The binder covers a surface where a few β-strands lie beside a long α-helix, and it reaches onto the helical, largely hydrophobic stretch near the target's C-terminus. The target is an integrase DNA-binding domain-containing protein from Neisseriaceae, possibly just one domain of it, and the binder is a nanobody (VHH) of 117 residues.

Target sequence: MPLNDRQIKNAKPAETGKKTKMFDGGGLYLEVTPAGGKVFRLKYRIDGKEKTFTIGKYPTISLVEARQAAENARCLLVSPPYFYIQPFVYK

Starting binder: QLQLVESGGGLVQAGGSLRLSCTASGYTMAMGWFRQGPGKEREFVASINILIGATFYVDSVKGRFTISRDNAKNTLYLQMNSLKSEDTAVYYCAAFGSGYSLYFDHWGKGTRVTVSS

Folding the sequences together gives this model.
């Protein structure tokens, strides 16, 4: 089930003292640290190996922004590297 | 806001080596180095796709320059070997913005590299 803002706002650390993960889909999840921090992360795979990328902290990064970052990451995973050799996109 | 701070520039003799550093204040999916020589346009030097670790270089620096990243320090490096006078430039660290962009839209202020004969 996709996340909503209420779930994220109300999320609390697990009593076990372990990090918890609340998944939005497509590898995007909110990690709630034992200290109560809330961080969007993206789980993905490279050559069968699972990897994790940190998108940013909630609420500095909203759910909508995290979803857009995850989409852009997926595009970058399948794209040729020429996207970062286009200097005319610096503004 | 993602901020990029370069360091490591200086004066070096041709054939010498220099390592540039760039510390990022936040997360990004790609980083790179650009340079601007005297009277020239800013040009691409090297980049790294942080998600997959793939690197890319302009032909004129292949085999001489190496881009790398220290995840723990959130720091990008450019190791420059066998330096030539044509490598003289201000070197800029660049990054994709906070996961929204697929282009280099965040820039450091640059660090000067001068290669003497």
């Amino acid at each position: 089930m996709p996340l909503n803002d209420r779930q994220i706002k109300n999320a609390k650390p697990a009593e076990t003292g372990k990090k918890t993960k609340m998944f939005d889909g497509g590898g995007l999840y909110l990690e709630v640290t034992p200290a109560g921090g809330k961080v969007f992360r993206l789980k993905y795979r490279i050559d069968g190996k699972e990897k994790t990328f940190t998108i940013g902290k909630y609420p500095t990064i909203s759910l909508v922004e995290a979803r857009q970052a995850a989409e852009n990451a997926r595009c970058l995973l399948v794209s040729p590297p020429y996207f970062y050799i286009q200097p005319f996109v610096y503004k | 806001q993602l901020q990029l701070v370069e360091s490591g520039g200086g004066l070096v003799q041709a054939g010498g080596s220099l390592r540039l550093s760039c510390t990022a204040s936040g997360y990004t999916m790609a980083m790179g180095w650009f340079r601007q020589g005297p009277g020239k346009e800013r040009e691409f030097v090297a980049s790294i796709n942080i998600l997959i670790g793939a690197t890319f270089y302009v032909d004129s620096v292949k085999g001489r320059f190496t881009i790398s990243r220290d995840n723990a320090k959130n720091t990008l490096y450019l190791q420059m070997n066998s330096l030539k006078s044509e490598d003289t430039a201000v070197y800029y660290c660049a990054a994709f913005g906070s996961g929204y962009s697929l282009y280099f839209d965040h820039w450091g202020k640059g660090t000067r590299v001068t290669v003497s004969s």

All structures and binding effects here are model predictions, so experiments might show something different. Residues are numbered sequentially along each chain, without an antibody numbering scheme. Each variant is made from, and compared with, the best design so far, called the incumbent.

## Variant 1: F96I

With F96I in place, the target is predicted to be engaged worse than by the incumbent, here the starting binder. Phe96, at the base of the binder's CDR3, rests against Leu76 on the target's long helix. With isoleucine the model cannot place the binder reliably, which suggests that a shorter, branched side chain is a poor substitute for the broad ring.

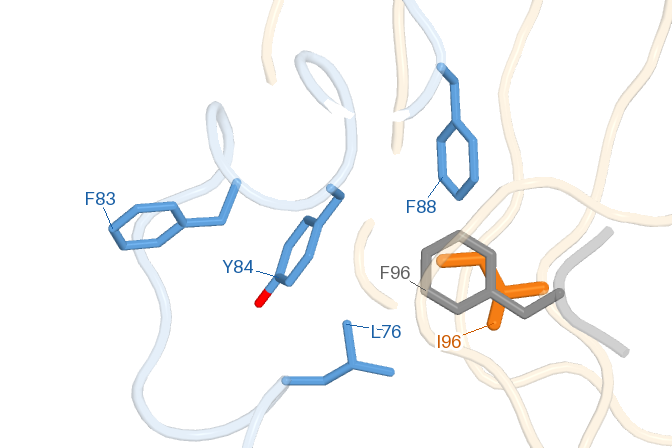
F96I beside target Leu76, Phe83, Tyr84 and Phe88, with the old side chain gray, the new one orange and target residues blue. Only one of the repeated predictions is pictured each time, with dashes for its possible hydrogen bonds; a bond that most other predictions lack is treated as absent in the text.

## Variant 2: F56Y

Predicted binding to the target, given F56Y, stays about level. Binder Phe56, just past CDR2, only grazes target Ile85, whereas tyrosine lies against both Tyr84 and Ile85. Elsewhere, binder Phe34 leaves target Pro87 and binder Gly99 loses its backbone hydrogen bond to target Asn72. Gains and losses may cancel, and Phe56 stays.

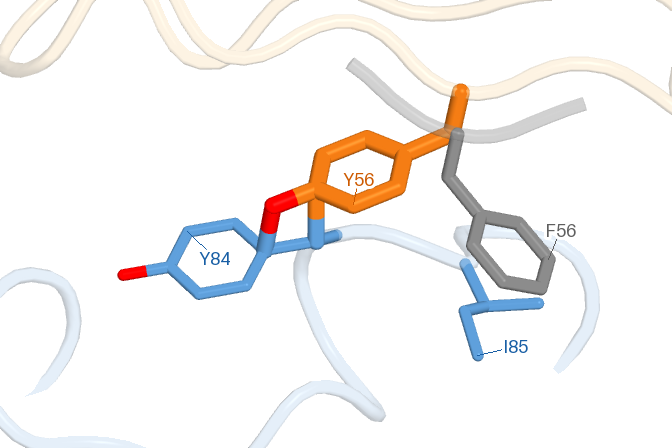
F56Y with target Tyr84 and Ile85.

## Variant 3: G99H/Y103E

Next to the incumbent, the G99H/Y103E variant is predicted to bind worse. In the binder's CDR3, Gly99 hydrogen-bonds through its backbone to target Asn72, while binder Tyr103 has no lasting partner. The variant has no dependable binding geometry. Added bulk at 99 or negative charge at 103 could disturb the loop, but their effects cannot be separated, and neither swap is kept.

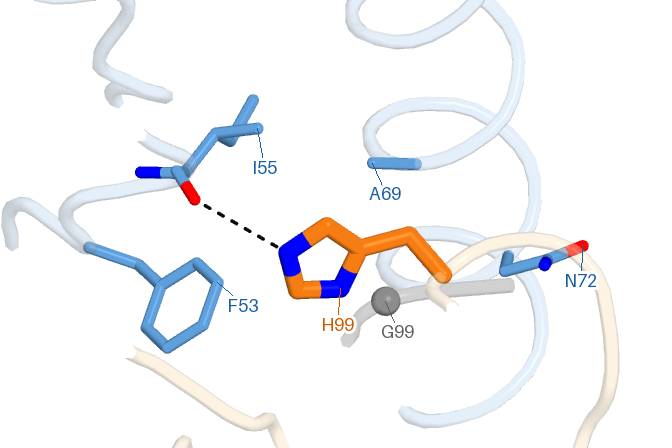
G99H with target Phe53, Ile55, Ala69 and Asn72.

## Variant 4: I52V

In the model, the I52V swap seems to do next to nothing. Ile52 in the binder's CDR2 touches Ile46 on a target strand, and valine preserves that contact with one carbon fewer. The extra carbon appears dispensable, and the incumbent is unchanged.

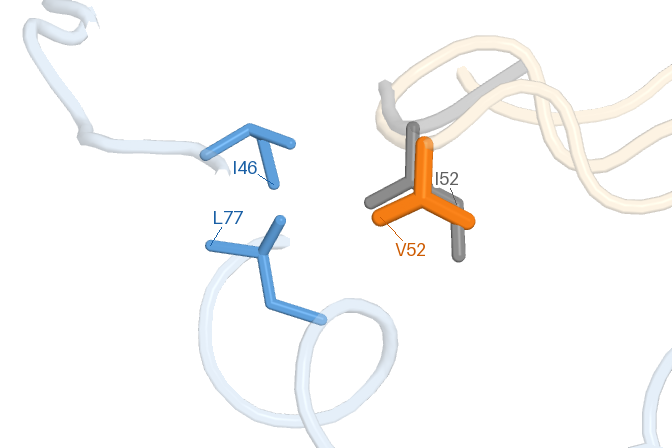
I52V with target Ile46 and Leu77.

## Variant 5: N49G

Computed against the incumbent, N49G is strongly negative for binding. Asn49 in the binder's CDR2 sits against target Leu76, and without its side chain the model finds no convincing complex. Glycine both removes contact surface and frees the backbone, so it may loosen the loop that carries binder Leu51. Asn49 stays.

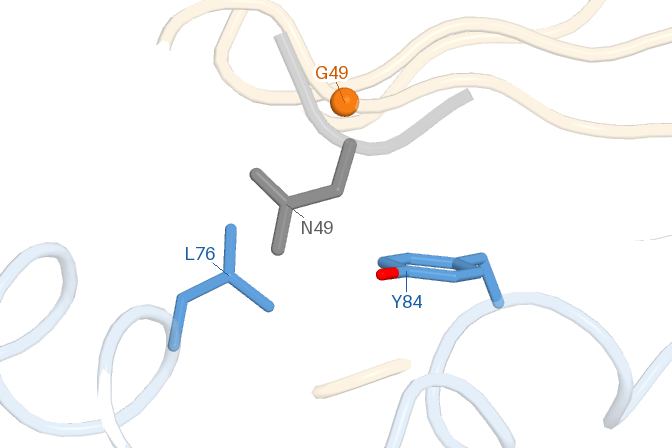
N49G, laid onto the earlier design's pose, with target Leu76 and Tyr84.

## Variant 6: Y27S

Per the model, binding after Y27S moves neither clearly up nor down relative to the incumbent. Tyr27 in the binder's CDR1 leans on Thr54 in a target strand, and serine instead hydrogen-bonds to that residue's backbone. A small polar contact apparently makes up for the ring, but the swap is not carried forward.

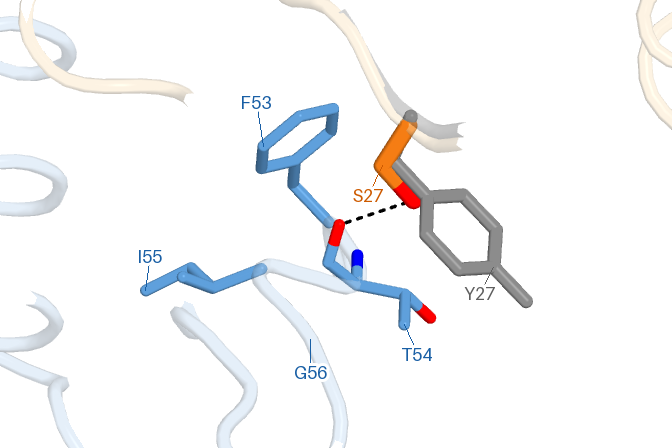
Y27S with target Phe53, Thr54, Ile55 and Gly56.

## Variant 7: I52N

With I52N in place, the modelled binder engages the target better than the incumbent does. Asparagine keeps the contact with target Ile46 and also reaches Leu77, and the whole binder shifts. Binder Phe34 trades target Pro87 for Phe88, binder Phe56 meets target Pro81, and binder Tyr100 gains packing against target Ala69 while losing it against Glu65. The backbone bond from binder Gly99 to target Asn72 is also lost.

Since asparagine is much less hydrophobic than isoleucine, the benefit plausibly comes from this reseating more than from local burial. I52N is carried forward in the new incumbent.

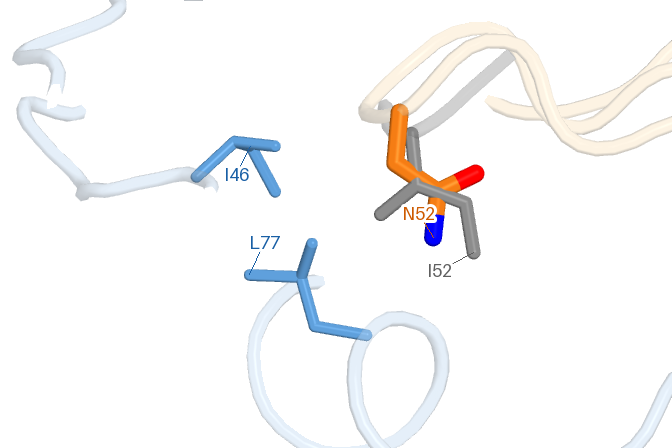
I52N with target Ile46 and Leu77.

## Variant 8: S101D

Given S101D, predicted binding drops sharply. Ser101 in the binder's CDR3 merely brushes target Asn72, yet aspartate leaves the binder's placement uncertain. So light a contact does not explain the loss, though the new charge might upset the loop's shape. Ser101 stays.

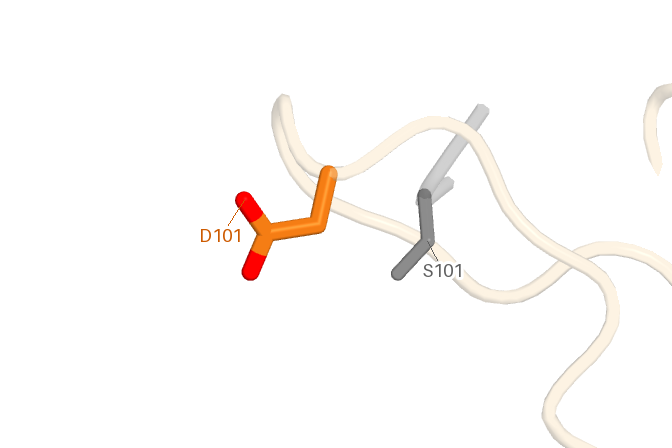
S101D, laid onto the earlier design's pose, with no target residue near enough to be drawn.

## Variant 9: Y27P

Next to the incumbent, the Y27P variant is expected to bind about equally well. The binder's contact at this position moves from target Thr54 to Phe53, and binder Tyr100 regains its packing against target Glu65. Together with the serine result, this suggests that position 27 has little need of an aromatic ring. The incumbent keeps Tyr27.

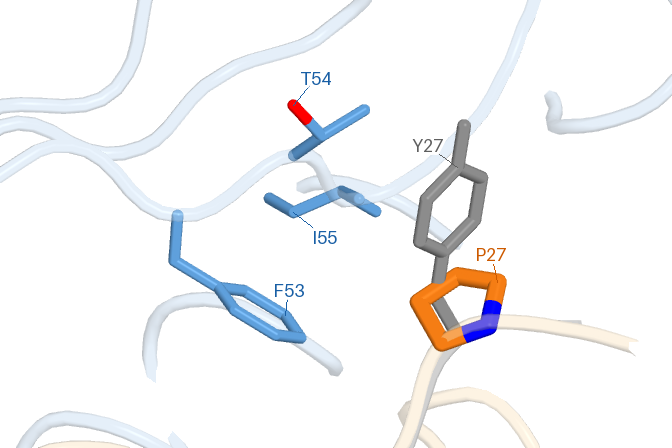
Y27P with target Phe53, Thr54 and Ile55.

## Variant 10: S47N

The S47N swap seems to make little difference to predicted binding. Binder Ser47, on the strand leading into CDR2, skims target Tyr84 and Ile85. Asparagine adds an equally faint touch on target Pro81, while binder Phe34 loses target Phe88. The longer side chain apparently finds no firm partner and is not kept.

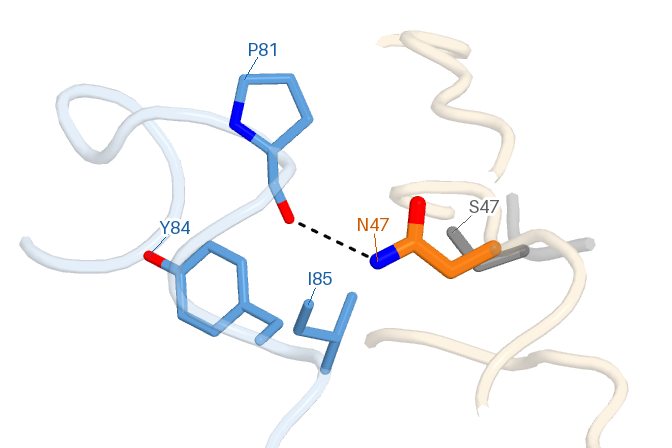
S47N with target Pro81, Tyr84 and Ile85.

## Variant 11: F104W

For F104W, the computed outcome against the incumbent is negative for binding. Phe104, late in the binder's CDR3, nestles against target Tyr84 and Ile85. Tryptophan makes only glancing contact with those two and with target Pro87 and Phe88, and binder Trp107 loses its hold on Phe88. The larger ring probably cannot settle as closely against this helical stretch, and Phe104 stays.

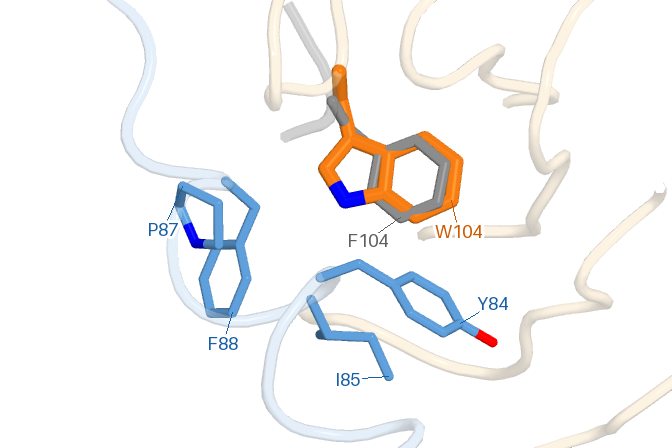
F104W with target Tyr84, Ile85, Pro87 and Phe88.

## Variant 12: A30M/Y103T

Per the model, binding after A30M/Y103T moves upward relative to the incumbent. Ala30 in the binder's CDR1 has no consistent contact, whereas methionine just reaches target Leu76 and Tyr84. In CDR3, the change from tyrosine to threonine exchanges a light touch on target Tyr84 for one on Phe88.

The firmer changes lie nearby. Binder Met29 gains target Leu76 and binder Tyr100 gains packing against target Glu65, while binder Asn49 and Leu102 stop packing against target Leu76 and Cys75, respectively. The swaps may work by adjusting how the loops meet the helix, but neither can be credited alone. Both pass into the new incumbent.

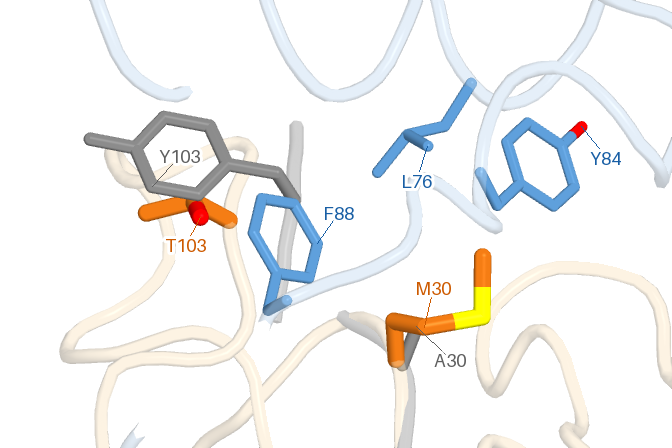
A30M/Y103T with target Leu76, Tyr84 and Phe88.

## Variant 13: G99V

With G99V in place, predicted engagement of the target is better than the incumbent's. Binder Gly99 makes only marginal contact with target Ala69 and Asn72. Valine fits against target Glu65 and Ala69, a helical turn apart, and its backbone restores the hydrogen bond to Asn72. A compact nonpolar side chain likely fills the space over the small alanine and may also steady CDR3. This variant becomes the incumbent.

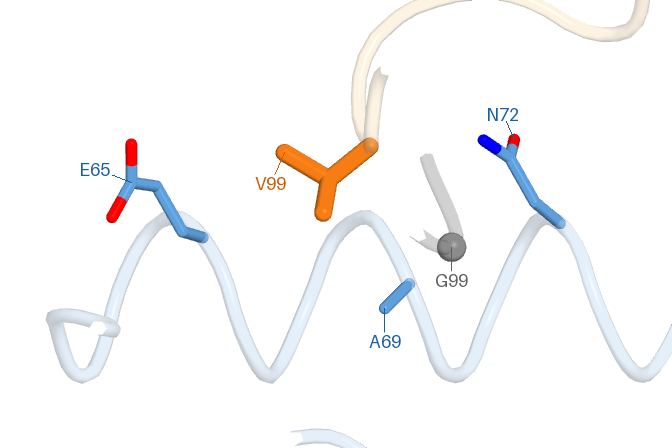
G99V, with the old binder laid onto the new pose, beside target Glu65, Ala69 and Asn72.

## Variant 14: L51W

Modelled binding, given L51W, drops steeply. Leu51 in the binder's CDR2 lodges between target strand residues Tyr44 and Phe53 and helix residues Ala73, Leu76 and Leu77, with a backbone hydrogen bond to Tyr44. The tryptophan variant yields no trustworthy arrangement of the two chains. Its double ring is probably too large for this pocket, and Leu51 stays.

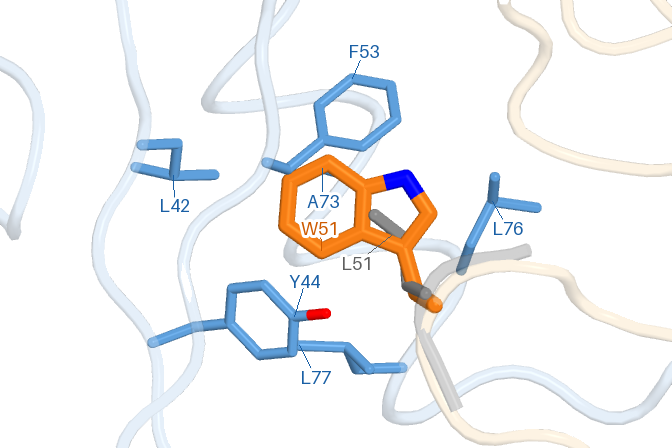
L51W with target Leu42, Tyr44, Phe53, Ala73, Leu76 and Leu77.

## Variant 15: F104Y

Next to the incumbent, the F104Y variant binds about equally well in the model. Binder Phe104 now lies against target Ile85 and Phe88, whereas tyrosine rests on target Tyr84 and hydrogen-bonds to its backbone. Binder Met30 also closes on Tyr84, and binder Phe34 moves from target Phe88 to Ile85 and Gln86. This looks like an even exchange of contacts, and the incumbent stands.

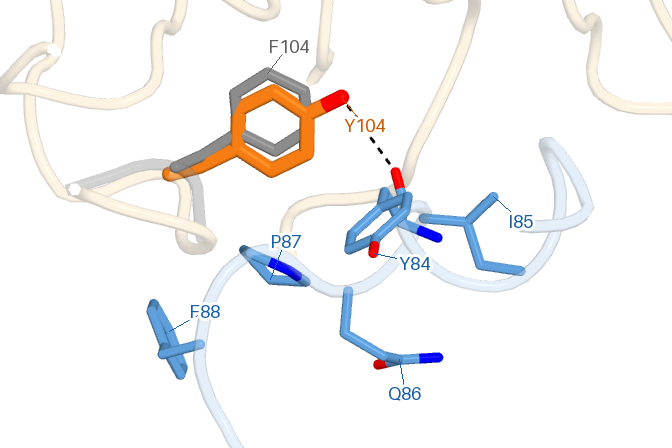
F104Y with target Tyr84, Ile85, Gln86, Pro87 and Phe88.

## Variant 16: M29I/F104L

The M29I/F104L change seems to hurt predicted binding badly. Isoleucine at binder position 29 keeps methionine's target partners, Phe53, Asn72, Ala73 and Leu76, and leucine at 104 keeps target Ile85 and Phe88. Target Leu76 gains packing from binder Asn49 but loses it from binder Leu102. These small differences do not explain so large a decline. The branched side chains may fit less snugly, but neither swap can be singled out, and both are dropped.

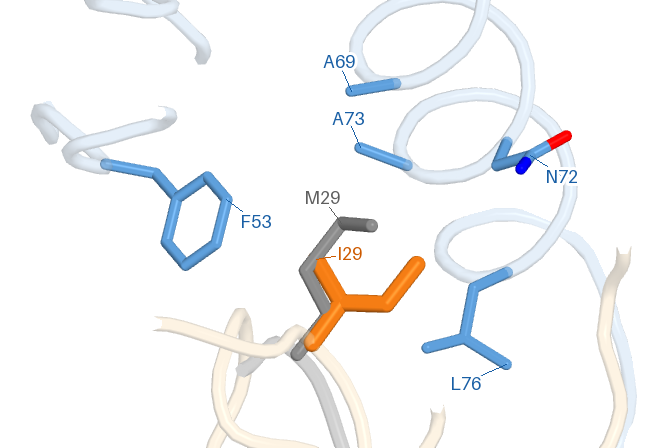
M29I with target Phe53, Ala69, Asn72, Ala73 and Leu76.

## Variant 17: M29F

Computed against the incumbent, M29F comes out negative for binding. Phenylalanine meets target Phe53, Asn72, Ala73 and Leu76 just as binder Met29 does, but binder Val99 loses target Glu65. A flexible, unbranched chain may follow the seam between strand and helix better than a rigid ring, which could nudge CDR3 aside. Met29 stays.

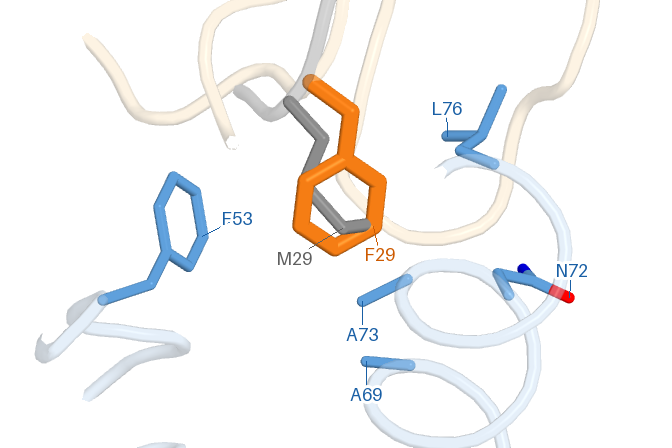
M29F with target Phe53, Ala69, Asn72, Ala73 and Leu76.

## Variant 18: N52F

Per the model, binding after N52F moves far downward relative to the incumbent. Binder Asn52 sits against target Ile46, and with phenylalanine no well-defined complex emerges. Isoleucine, valine and asparagine are all accommodated here, so the ring probably exceeds the available room. Asn52 stays.

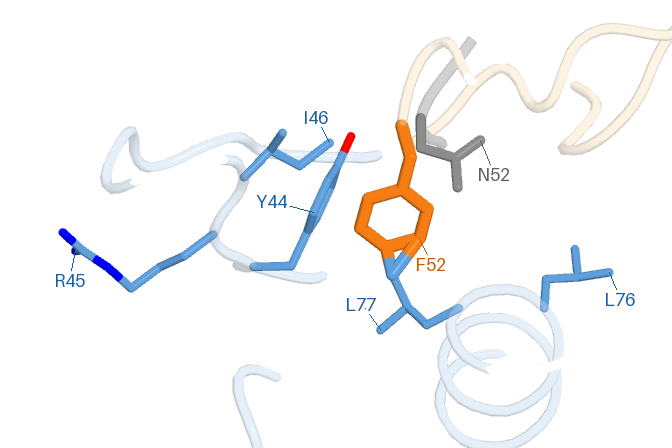
N52F with target Tyr44, Arg45, Ile46, Leu76 and Leu77.

## The resulting design

The best design overall is variant 13, which carries A30M/I52N/G99V/Y103T. It is predicted to bind far better than the starting binder, and its interface is modelled with confidence.

Final sequence: QLQLVESGGGLVQAGGSLRLSCTASGYTMMMGWFRQGPGKEREFVASINILNGATFYVDSVKGRFTISRDNAKNTLYLQMNSLKSEDTAVYYCAAFGSVYSLTFDHWGKGTRVTVSS

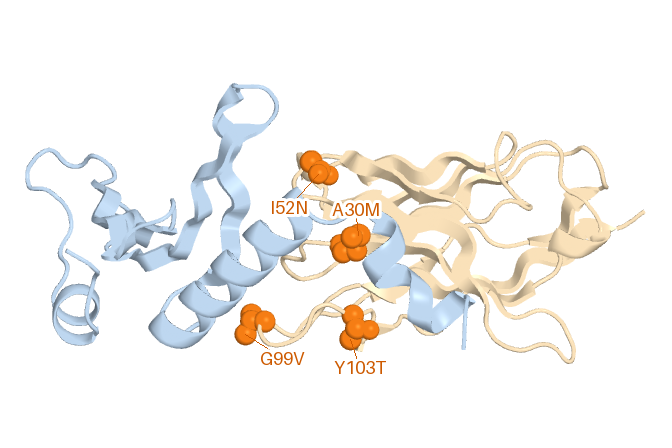
The whole final complex, with the target pale blue, the binder pale orange and the side chains that differ from the start as orange spheres.

## What this target wants

The predictions favor closely fitted hydrophobic side chains between the target's strands and long helix. Binder Leu51 fills the pocket by target Tyr44, and flexible binder Met29 spans target Phe53 and the helix. Target Leu76 is a hub, surrounded by binder Met29, Leu51, Phe96 and Leu102, with binder Asn49 hydrogen-bonding to its backbone. The model prefers a ring at binder position 96, asparagine at 49 and 52, and valine over glycine at 99, next to where binder Tyr100 covers target Glu65 and Gln68. Binder Met30 and Thr103 are supported only as a pair.

Against the target's C-terminal stretch, the predictions favor a single aromatic ring, phenylalanine or tyrosine, at binder position 104. Binder Phe34, Phe44 and Phe56 add further hydrophobic cover, and binder Glu41 forms a salt bridge with target Lys91, although no variant tests that bridge.

Binder position 27 tolerates quite different side chains, and modest swaps at 47 and 56 change little. The predictions argue against tryptophan at 51 or 104, phenylalanine at 29 or 52, isoleucine at 96, glycine at 49, aspartate at 101, and the pairs G99H/Y103E and M29I/F104L. On this surface they favor side chains of the right size and shape over ones that are simply larger or more hydrophobic.